# Designing a nanobody against an Hpt domain-containing protein

The target is an Hpt domain-containing protein from Salinimonas sediminis.

Target sequence: MCFCRLTNVCIRLKQAAETNWRRPTNPLFVFLVENIMSELLPIWDQSGALQRLMNKEALLQRVLLMFLDQAEPRLMEIRADINQGRISQAKATTHMLKGSAGEVGAMRLHASLGRLEACLISEPARAADLYNTVAYNYQLFVNEAKHNA

Starting nanobody, numbered sequentially along its chain: EVQLQASGGGLVQAGGSLRLSCAASGRTEYIKTMAWFRQAPGKEREFVTAINWRSGSTSYTDSVKGRFTISRDNAKNTVYLEMNSLKPEDTAVYYCATIFAGVLGDYVDEDNYAYWGQGTQVTVSS

Predicted starting complex, target first:
């Protein structure tokens, strides 16, 4: 039973499954499912982040501002390292930023950083496309943080 | 990071007026709420007033309603506290403080404020 039948996510998952039902390990099917599943994640899970910080509202604010101060420089480093073939450095920076995104509750960004990290190990030729997804999810988070104010 | 600079305190006679300022610098684009708290000698710090940065909605503790007015200048990242009809019991160090995006807690609770100014002394003589 589909609990998301009233959303585009359920429709897209059903369409992806109908396209790939005979080949469940098909890389295109896995890619489509992973992208669709990331849209189920909140852009910013404030309550989850707050709970992990022992409900300290002021601490979450400090963690948020520290993350925002460092995130753009780190993303620029990752892009430059990918473009120049410095895959080990790109992976290290991606791993660190993934941890920070999870701490602050940026769940879509966290998930896309995880996919980029794994891709840097196994399929570095696809890193630029996954980086673009990371950059998009970062912009969504920034906009959410500003407007949720 | 954010820094808050409170100013405008001083000595004034009962019935007089003062205007306090709190200027914010740093990552001010994420400010949700600016507030004033005060601490009289030997007492706990208490909420005085707050203003929502985007909507301009204000809140006041009962003892200052009708006498104090909070306002903002978002272009200067500054809030003001106009204090009129001052009483000796208004004597305190006045602190400005800020809440940033993502905080859903009660704005009268000082524990929900991440960044604080150094404070400015207000003394009302009888």

All structures and binding outcomes here come from computational prediction, not from measurement.

## Round 1: Arg54Met/Ile99Leu/Leu104Phe

What happens with Arg54Met in CDR2 and Ile99Leu/Leu104Phe in CDR3? Predicted affinity falls sharply, and the starting design remains the reference, the best so far. Arg54 hydrogen-bonds to the backbone of target Lys146, which methionine's side chain cannot do, while Ile99 and Leu104 only graze the target. The variant has no reliable pose, so the cause is uncertain.

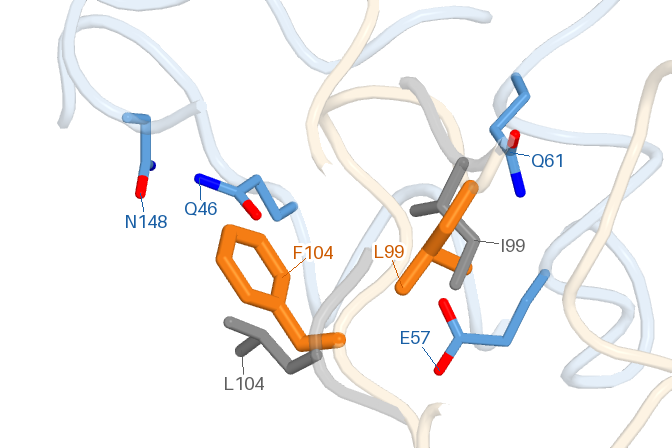
Leu104Phe and Ile99Leu laid onto the earlier pose near target Gln46, Glu57 and Gln61, with old side chains gray, new ones orange and target residues blue. In every panel, a dashed line is a polar contact in that particular model; the discussion ignores those that don't recur across predictions.

## Round 2: Ile99Thr/Phe100Val

How does CDR3 respond to the smaller side chains of Ile99Thr/Phe100Val? The design is predicted to bind far better and becomes the reference. Thr99 rests against target Gln61, which isoleucine only brushed. Val100 keeps phenylalanine's backbone hydrogen bond to Gln61 and its packing against Gln61 and Leu65. Binder Lys32 gains hydrogen bonds to the backbone of target Ala145 and Lys146. Less bulk may let the loops settle, though neither change can be credited alone.

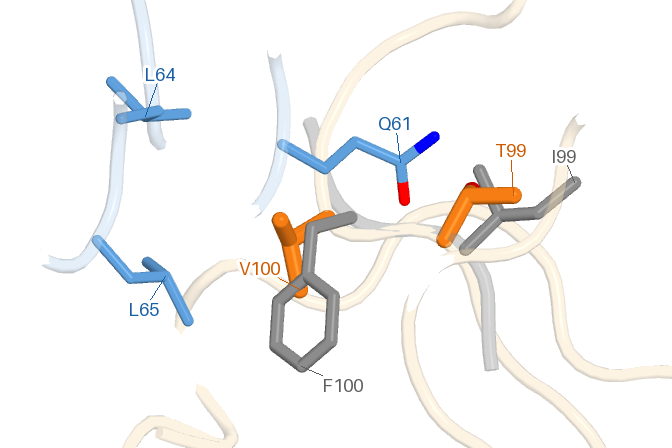
Phe100Val and Ile99Thr beside target Gln61, Leu64 and Leu65.

## Round 3: Asn112Phe/Tyr113Leu/Tyr115Phe

What if Asn112Phe/Tyr113Leu/Tyr115Phe makes the end of CDR3 more hydrophobic? Predicted affinity drops steeply. In the reference, Asn112 lies against target Glu57 and bonds to Gln61 through its backbone, Tyr113 skims Ala58, and Tyr115 covers Arg62 and Leu65. No convincing pose emerges, perhaps because this largely polar surface suits the polar groups removed.

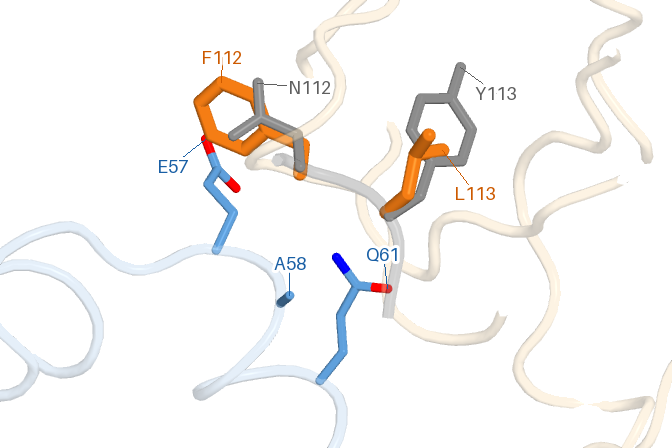
Asn112Phe and Tyr113Leu laid onto the earlier pose near target Glu57, Ala58 and Gln61.

## Round 4: Glu29Leu/Tyr30Trp

How does CDR1 take Glu29Leu/Tyr30Trp? This variant is predicted to bind much worse and has no dependable pose. Glu29 lies against target Lys146, and Tyr30 fits among Leu65, Leu68, Ala145 and Lys146. Leucine removes a complementary charge, and tryptophan may be too large for the space.

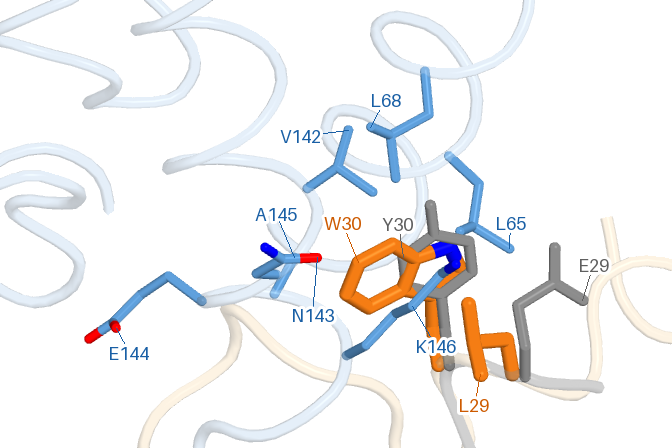
Tyr30Trp and Glu29Leu laid onto the earlier pose near target Leu65, Leu68, Ala145 and Lys146.

## Round 5: Glu29Asp/Lys32Glu

What comes of Glu29Asp/Lys32Glu, also in CDR1? A large fall in predicted affinity follows, with no trustworthy pose. Aspartate shortens the reach toward target Lys146. Lys32 hydrogen-bonds to the backbone of target Ala145, Lys146 and Asn148, where a helix ends. Carbonyls exposed at such an end favor a positive donor, so glutamate is plausibly repelled.

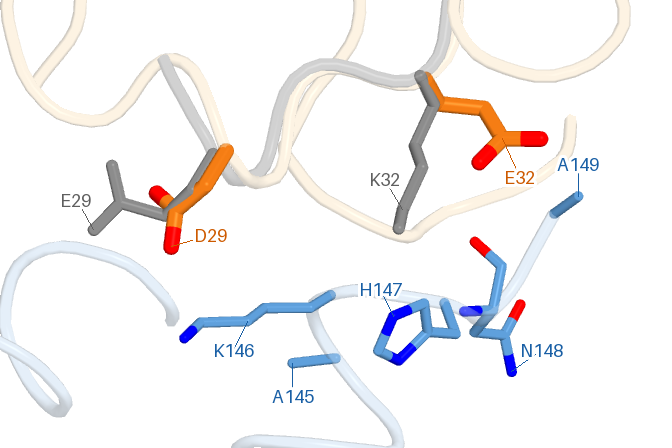
Lys32Glu and Glu29Asp laid onto the earlier pose beside target Ala145 through Ala149.

## Round 6: Val100Tyr/Gly105His

What do the larger CDR3 residues of Val100Tyr/Gly105His do? The design is predicted to bind far worse and cannot be placed with confidence. Val100 sits against target Gln61 and Leu65, and the backbone of Gly105 bonds to Glu57. Tyrosine may crowd the first site, while histidine may disturb a loop shape that glycine permits.

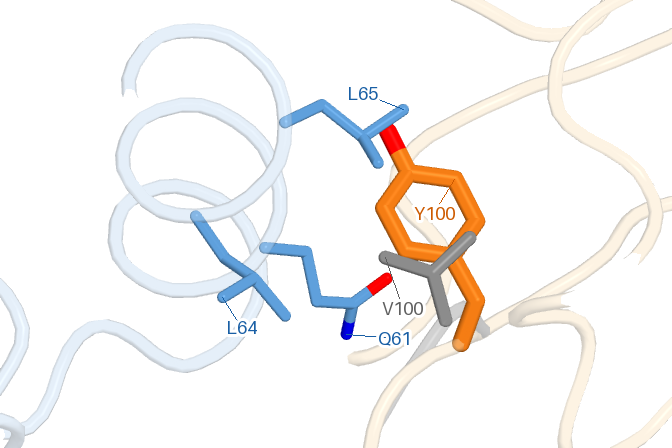
Val100Tyr near target Gln61, Leu64 and Leu65.

## Round 7: Tyr30Phe/Tyr107Thr

Where does Tyr30Phe in CDR1, with Tyr107Thr in CDR3, lead? Predicted affinity rises, and both changes enter the reference. Phe30 keeps tyrosine's contacts with target Leu65, Leu68, Ala145 and Lys146, suggesting that this mostly hydrophobic patch needs no hydroxyl. Neither residue at 107 steadily touches the target, and binder Lys32 loses its bonds to Ala145 and Lys146, so the contacts do not readily explain the gain.

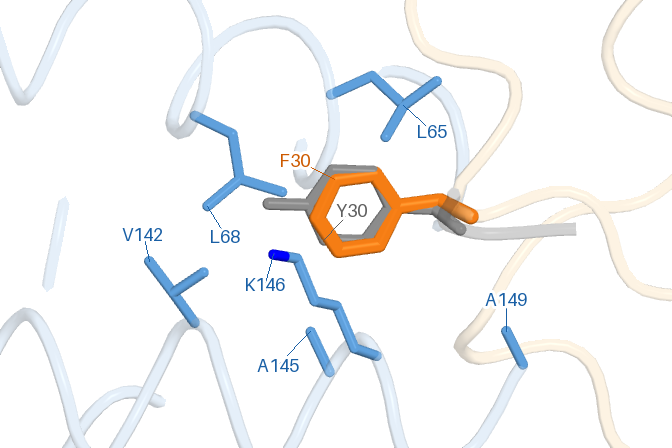
Tyr30Phe among target Leu65, Leu68, Ala145 and Lys146.

## Round 8: Arg27Tyr/Gly102Arg/Asp106Ser

What about Arg27Tyr in CDR1 with Gly102Arg/Asp106Ser in CDR3? The design is predicted to bind better, and all three are carried forward. Tyr27 trades arginine's salt bridge to target Asp69 for hydrogen bonds to that residue, and packs against Leu65 and Leu68. Where glycine made only glancing contact, Arg102 bonds through its backbone to target Gln46 and reaches the backbone of Ala149. Position 106 stays out of steady contact, while binder Glu29 gains a salt bridge to Lys146. Any of the three changes could contribute.

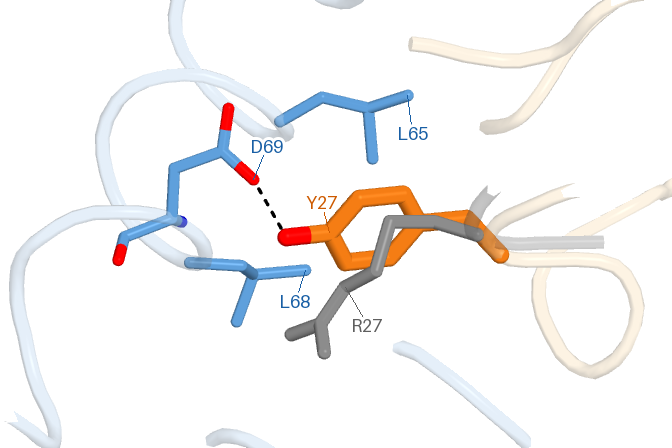
Arg27Tyr beside target Leu65, Leu68 and Asp69.

## Round 9: Phe30His/Val100Thr

How do the polar replacements Phe30His/Val100Thr fare in CDR1 and CDR3? Predicted affinity falls a long way, and no reliable pose remains. Phe30 packs against target Leu68, Ala145 and Lys146, and Val100 against Gln61 and Leu65. The new residues are roughly similar in shape, so the likely cost is burying polar atoms against hydrophobic ones.

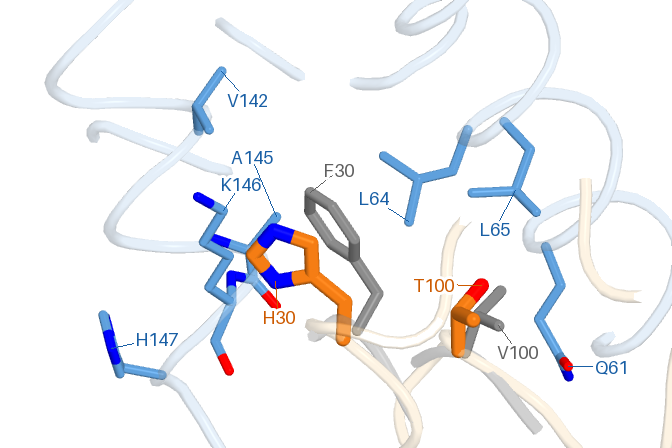
Phe30His and Val100Thr laid onto the earlier pose near target Gln61, Leu65, Ala145 and Lys146.

## Round 10: Val103Leu/Tyr113Leu

What follows from Val103Leu/Tyr113Leu in CDR3? The variant is predicted to bind much worse, again without a credible pose. Val103 only grazes target Glu57 and Gln61, and Tyr113 grazes Ala58, so contacts explain little. These residues may instead support the loop's shape.

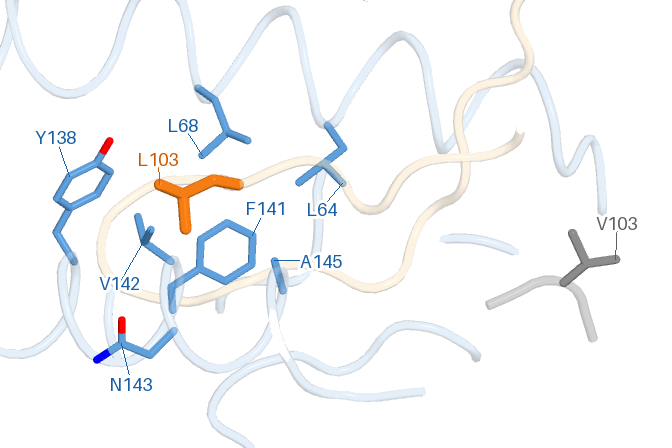
Val103Leu laid onto the earlier pose, with target Leu64, Leu68, Phe141 and Val142 drawn.

## Round 11: Thr99Gln/Ala114Thr

What is the effect of Thr99Gln/Ala114Thr in CDR3? Predicted affinity falls heavily. Thr114 keeps alanine's packing on target Ala58 and Gln61 and adds hydrogen bonds to both. However, Gln99 loses threonine's close contact with Gln61, and binder Lys32 lets go of the backbone of Ala145 and Lys146. The added bulk may shift the binder, with local gains costing contacts elsewhere.

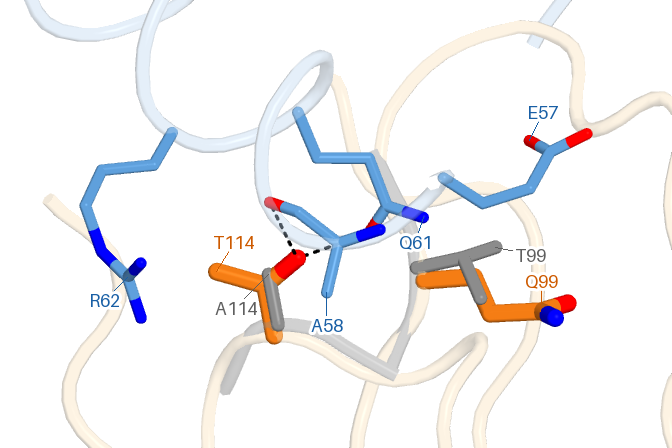
Ala114Thr and Thr99Gln beside target Ala58, Gln61 and Arg62.

## Round 12: Lys32Asn/Val100Asn

How does Lys32Asn/Val100Asn play out across CDR1 and CDR3? The design is predicted to bind far worse, and its pose is unresolved. Asn32 lacks the length and charge with which lysine meets the backbone of target Ala145 and Lys146. Asn100 would put an amide where valine covers Leu65. Either mismatch could be responsible.

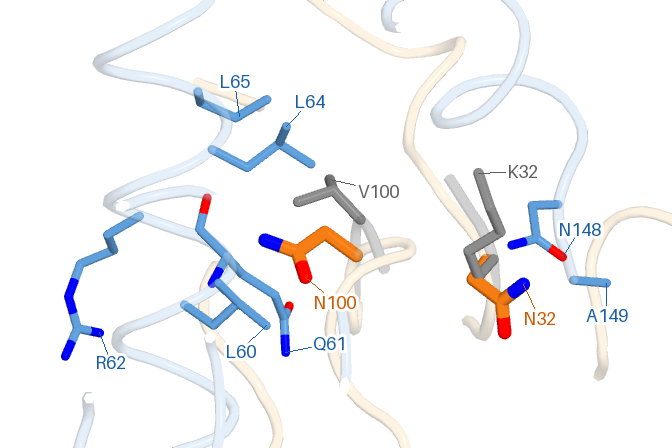
Lys32Asn and Val100Asn laid onto the earlier pose near target Gln61, Leu65, Asn148 and Ala149.

## Round 13: Glu29Arg/Arg102Leu/Val103Ser

What results from Glu29Arg in CDR1 with Arg102Leu/Val103Ser in CDR3? The predicted loss of affinity is large. Arg29 replaces the salt bridge to target Lys146 with a nearby like charge. Leu102 packs against target Trp44, Gln46, Leu60 and Gln61 but gives up arginine's hydrogen bonds, while Ser103, like valine, hardly touches. Binder Tyr27 also loses its bonds to Asp69. The new packing apparently cannot offset the lost polar pairings.

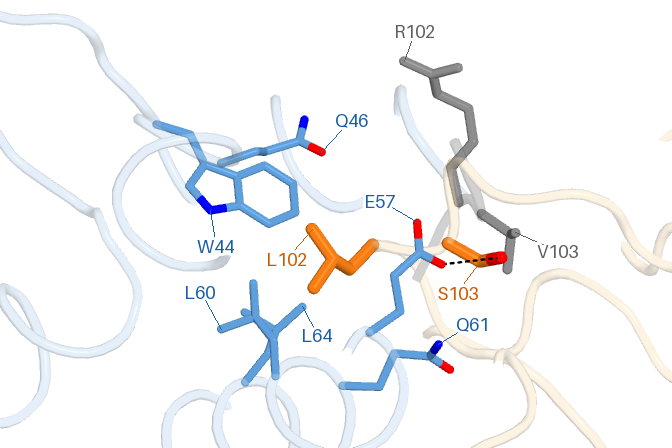
Arg102Leu and Val103Ser, with the old binder laid onto the new pose, near target Trp44, Gln46, Leu60 and Gln61.

## Round 14: Tyr27Arg/Leu104Tyr

What happens when Tyr27Arg restores CDR1's original residue alongside Leu104Tyr in CDR3? Predicted affinity holds about level, and the reference stays. Arg27 still packs against target Leu65 and Leu68 and regains the Asp69 salt bridge in place of tyrosine's hydrogen bonds. Tyr104 keeps leucine's contact with target Leu50 and backbone bond to Glu57, exchanging Ser47 for Gln46. Both positions seem to accept these alternatives, unless opposite effects cancel.

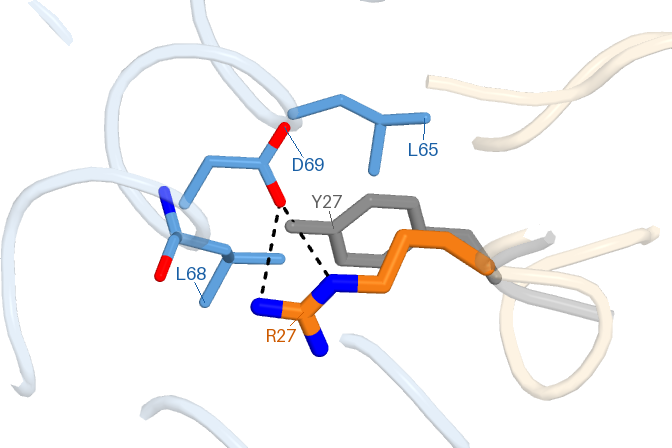
Tyr27Arg beside target Leu65, Leu68 and Asp69.

## Round 15: Glu29Ser/Ala101Gly

What does trimming CDR1 and CDR3 with Glu29Ser/Ala101Gly do? The design is predicted to bind much worse. Ser29 barely reaches target Lys146, losing glutamate's packing and salt bridge, and binder Lys32 loses its bond to Ala145. Position 101 touches the target only lightly, near Trp44, before and after. The missing charge pair is a plausible cause, though glycine may also loosen the loop.

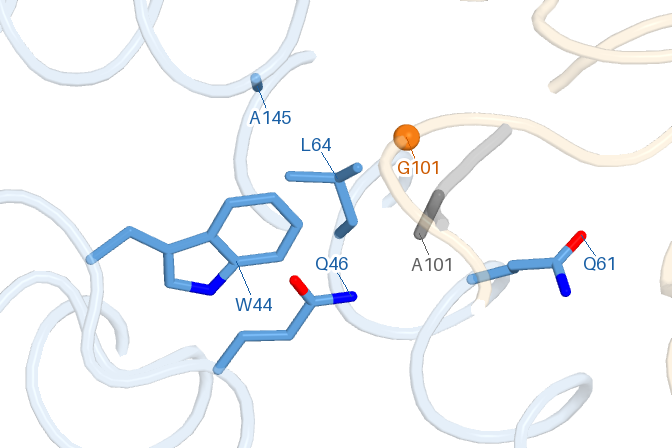
Ala101Gly near target Trp44, Gln46, Leu64 and Ala145.

## Round 16: Tyr27Leu/Phe30Leu/Val100Pro

How does the binder handle Tyr27Leu/Phe30Leu in CDR1 and Val100Pro in CDR3? Predicted affinity plunges, leaving no dependable pose. Leu27 cannot make tyrosine's side-chain bonds to target Asp69, and Leu30 removes the ring against Leu68 and Ala145. Proline restricts the backbone and lacks an amide hydrogen, which may break position 100's bond to Gln61.

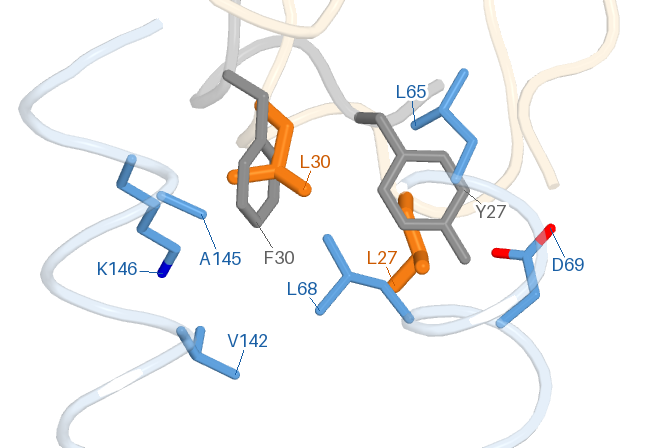
Tyr27Leu and Phe30Leu laid onto the earlier pose near target Leu68, Asp69, Ala145 and Lys146.

## Round 17: Tyr27Pro/Tyr115Leu

What about Tyr27Pro in CDR1 with Tyr115Leu in CDR3? The variant is predicted to bind worse and is set aside. Pro27 loses tyrosine's contacts with target Leu65, Leu68 and Asp69, whereas Leu115 still packs against Leu65. That points toward position 27, although it is not tested alone.

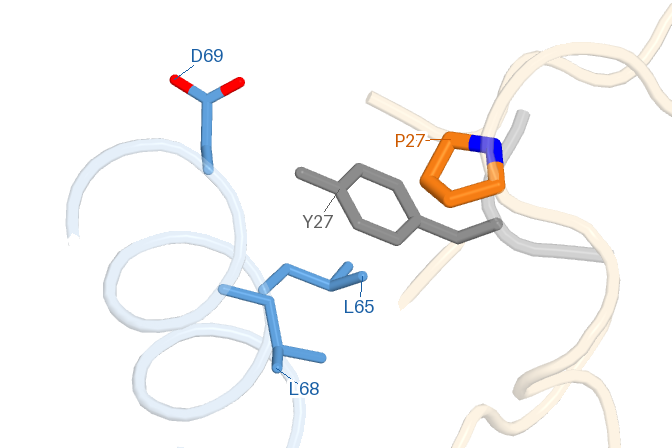
Tyr27Pro near target Leu65, Leu68 and Asp69.

## The final design and what the target wants

The best design comes from round 8 and is predicted to bind far better than the start, with a confidently modelled interface. It carries Arg27Tyr/Tyr30Phe/Ile99Thr/Phe100Val/Gly102Arg/Asp106Ser/Tyr107Thr.

Final sequence: EVQLQASGGGLVQAGGSLRLSCAASGYTEFIKTMAWFRQAPGKEREFVTAINWRSGSTSYTDSVKGRFTISRDNAKNTVYLEMNSLKPEDTAVYYCATTVARVLGSTVDEDNYAYWGQGTQVTVSS

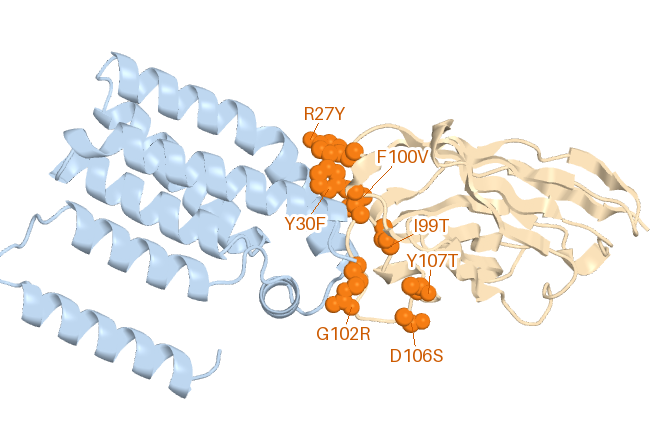
The final complex, with the target pale blue, the binder pale orange and side chains that differ from the start as orange spheres.

Because every round combines changes, preferences at single positions are inferences. In CDR1, the predictions favor tyrosine or arginine at 27 to cover target Leu65 and Leu68 and engage Asp69, and phenylalanine at 30 against Leu68 and Ala145. They favor glutamate at 29 opposite target Lys146, with Lys32 and CDR2's Arg54 bonding to the backbone near the target's C-terminus.

In CDR3, they favor compact residues around target Gln61: threonine at 99, hydrophobic valine at 100 and alanine at 114. Arg102 reaches target Ala149, leucine or tyrosine at 104 covers Leu50, and Gly105 and Asn112 supply backbone bonds to Glu57 and Gln61.

The predictions argue against bulky or polar replacements for Val100, tryptophan or histidine at 30, proline at 27 or 100, and removing or reversing the charges at 29 and 32. Even lightly touching residues such as Val103 and Tyr113 appear best left in place.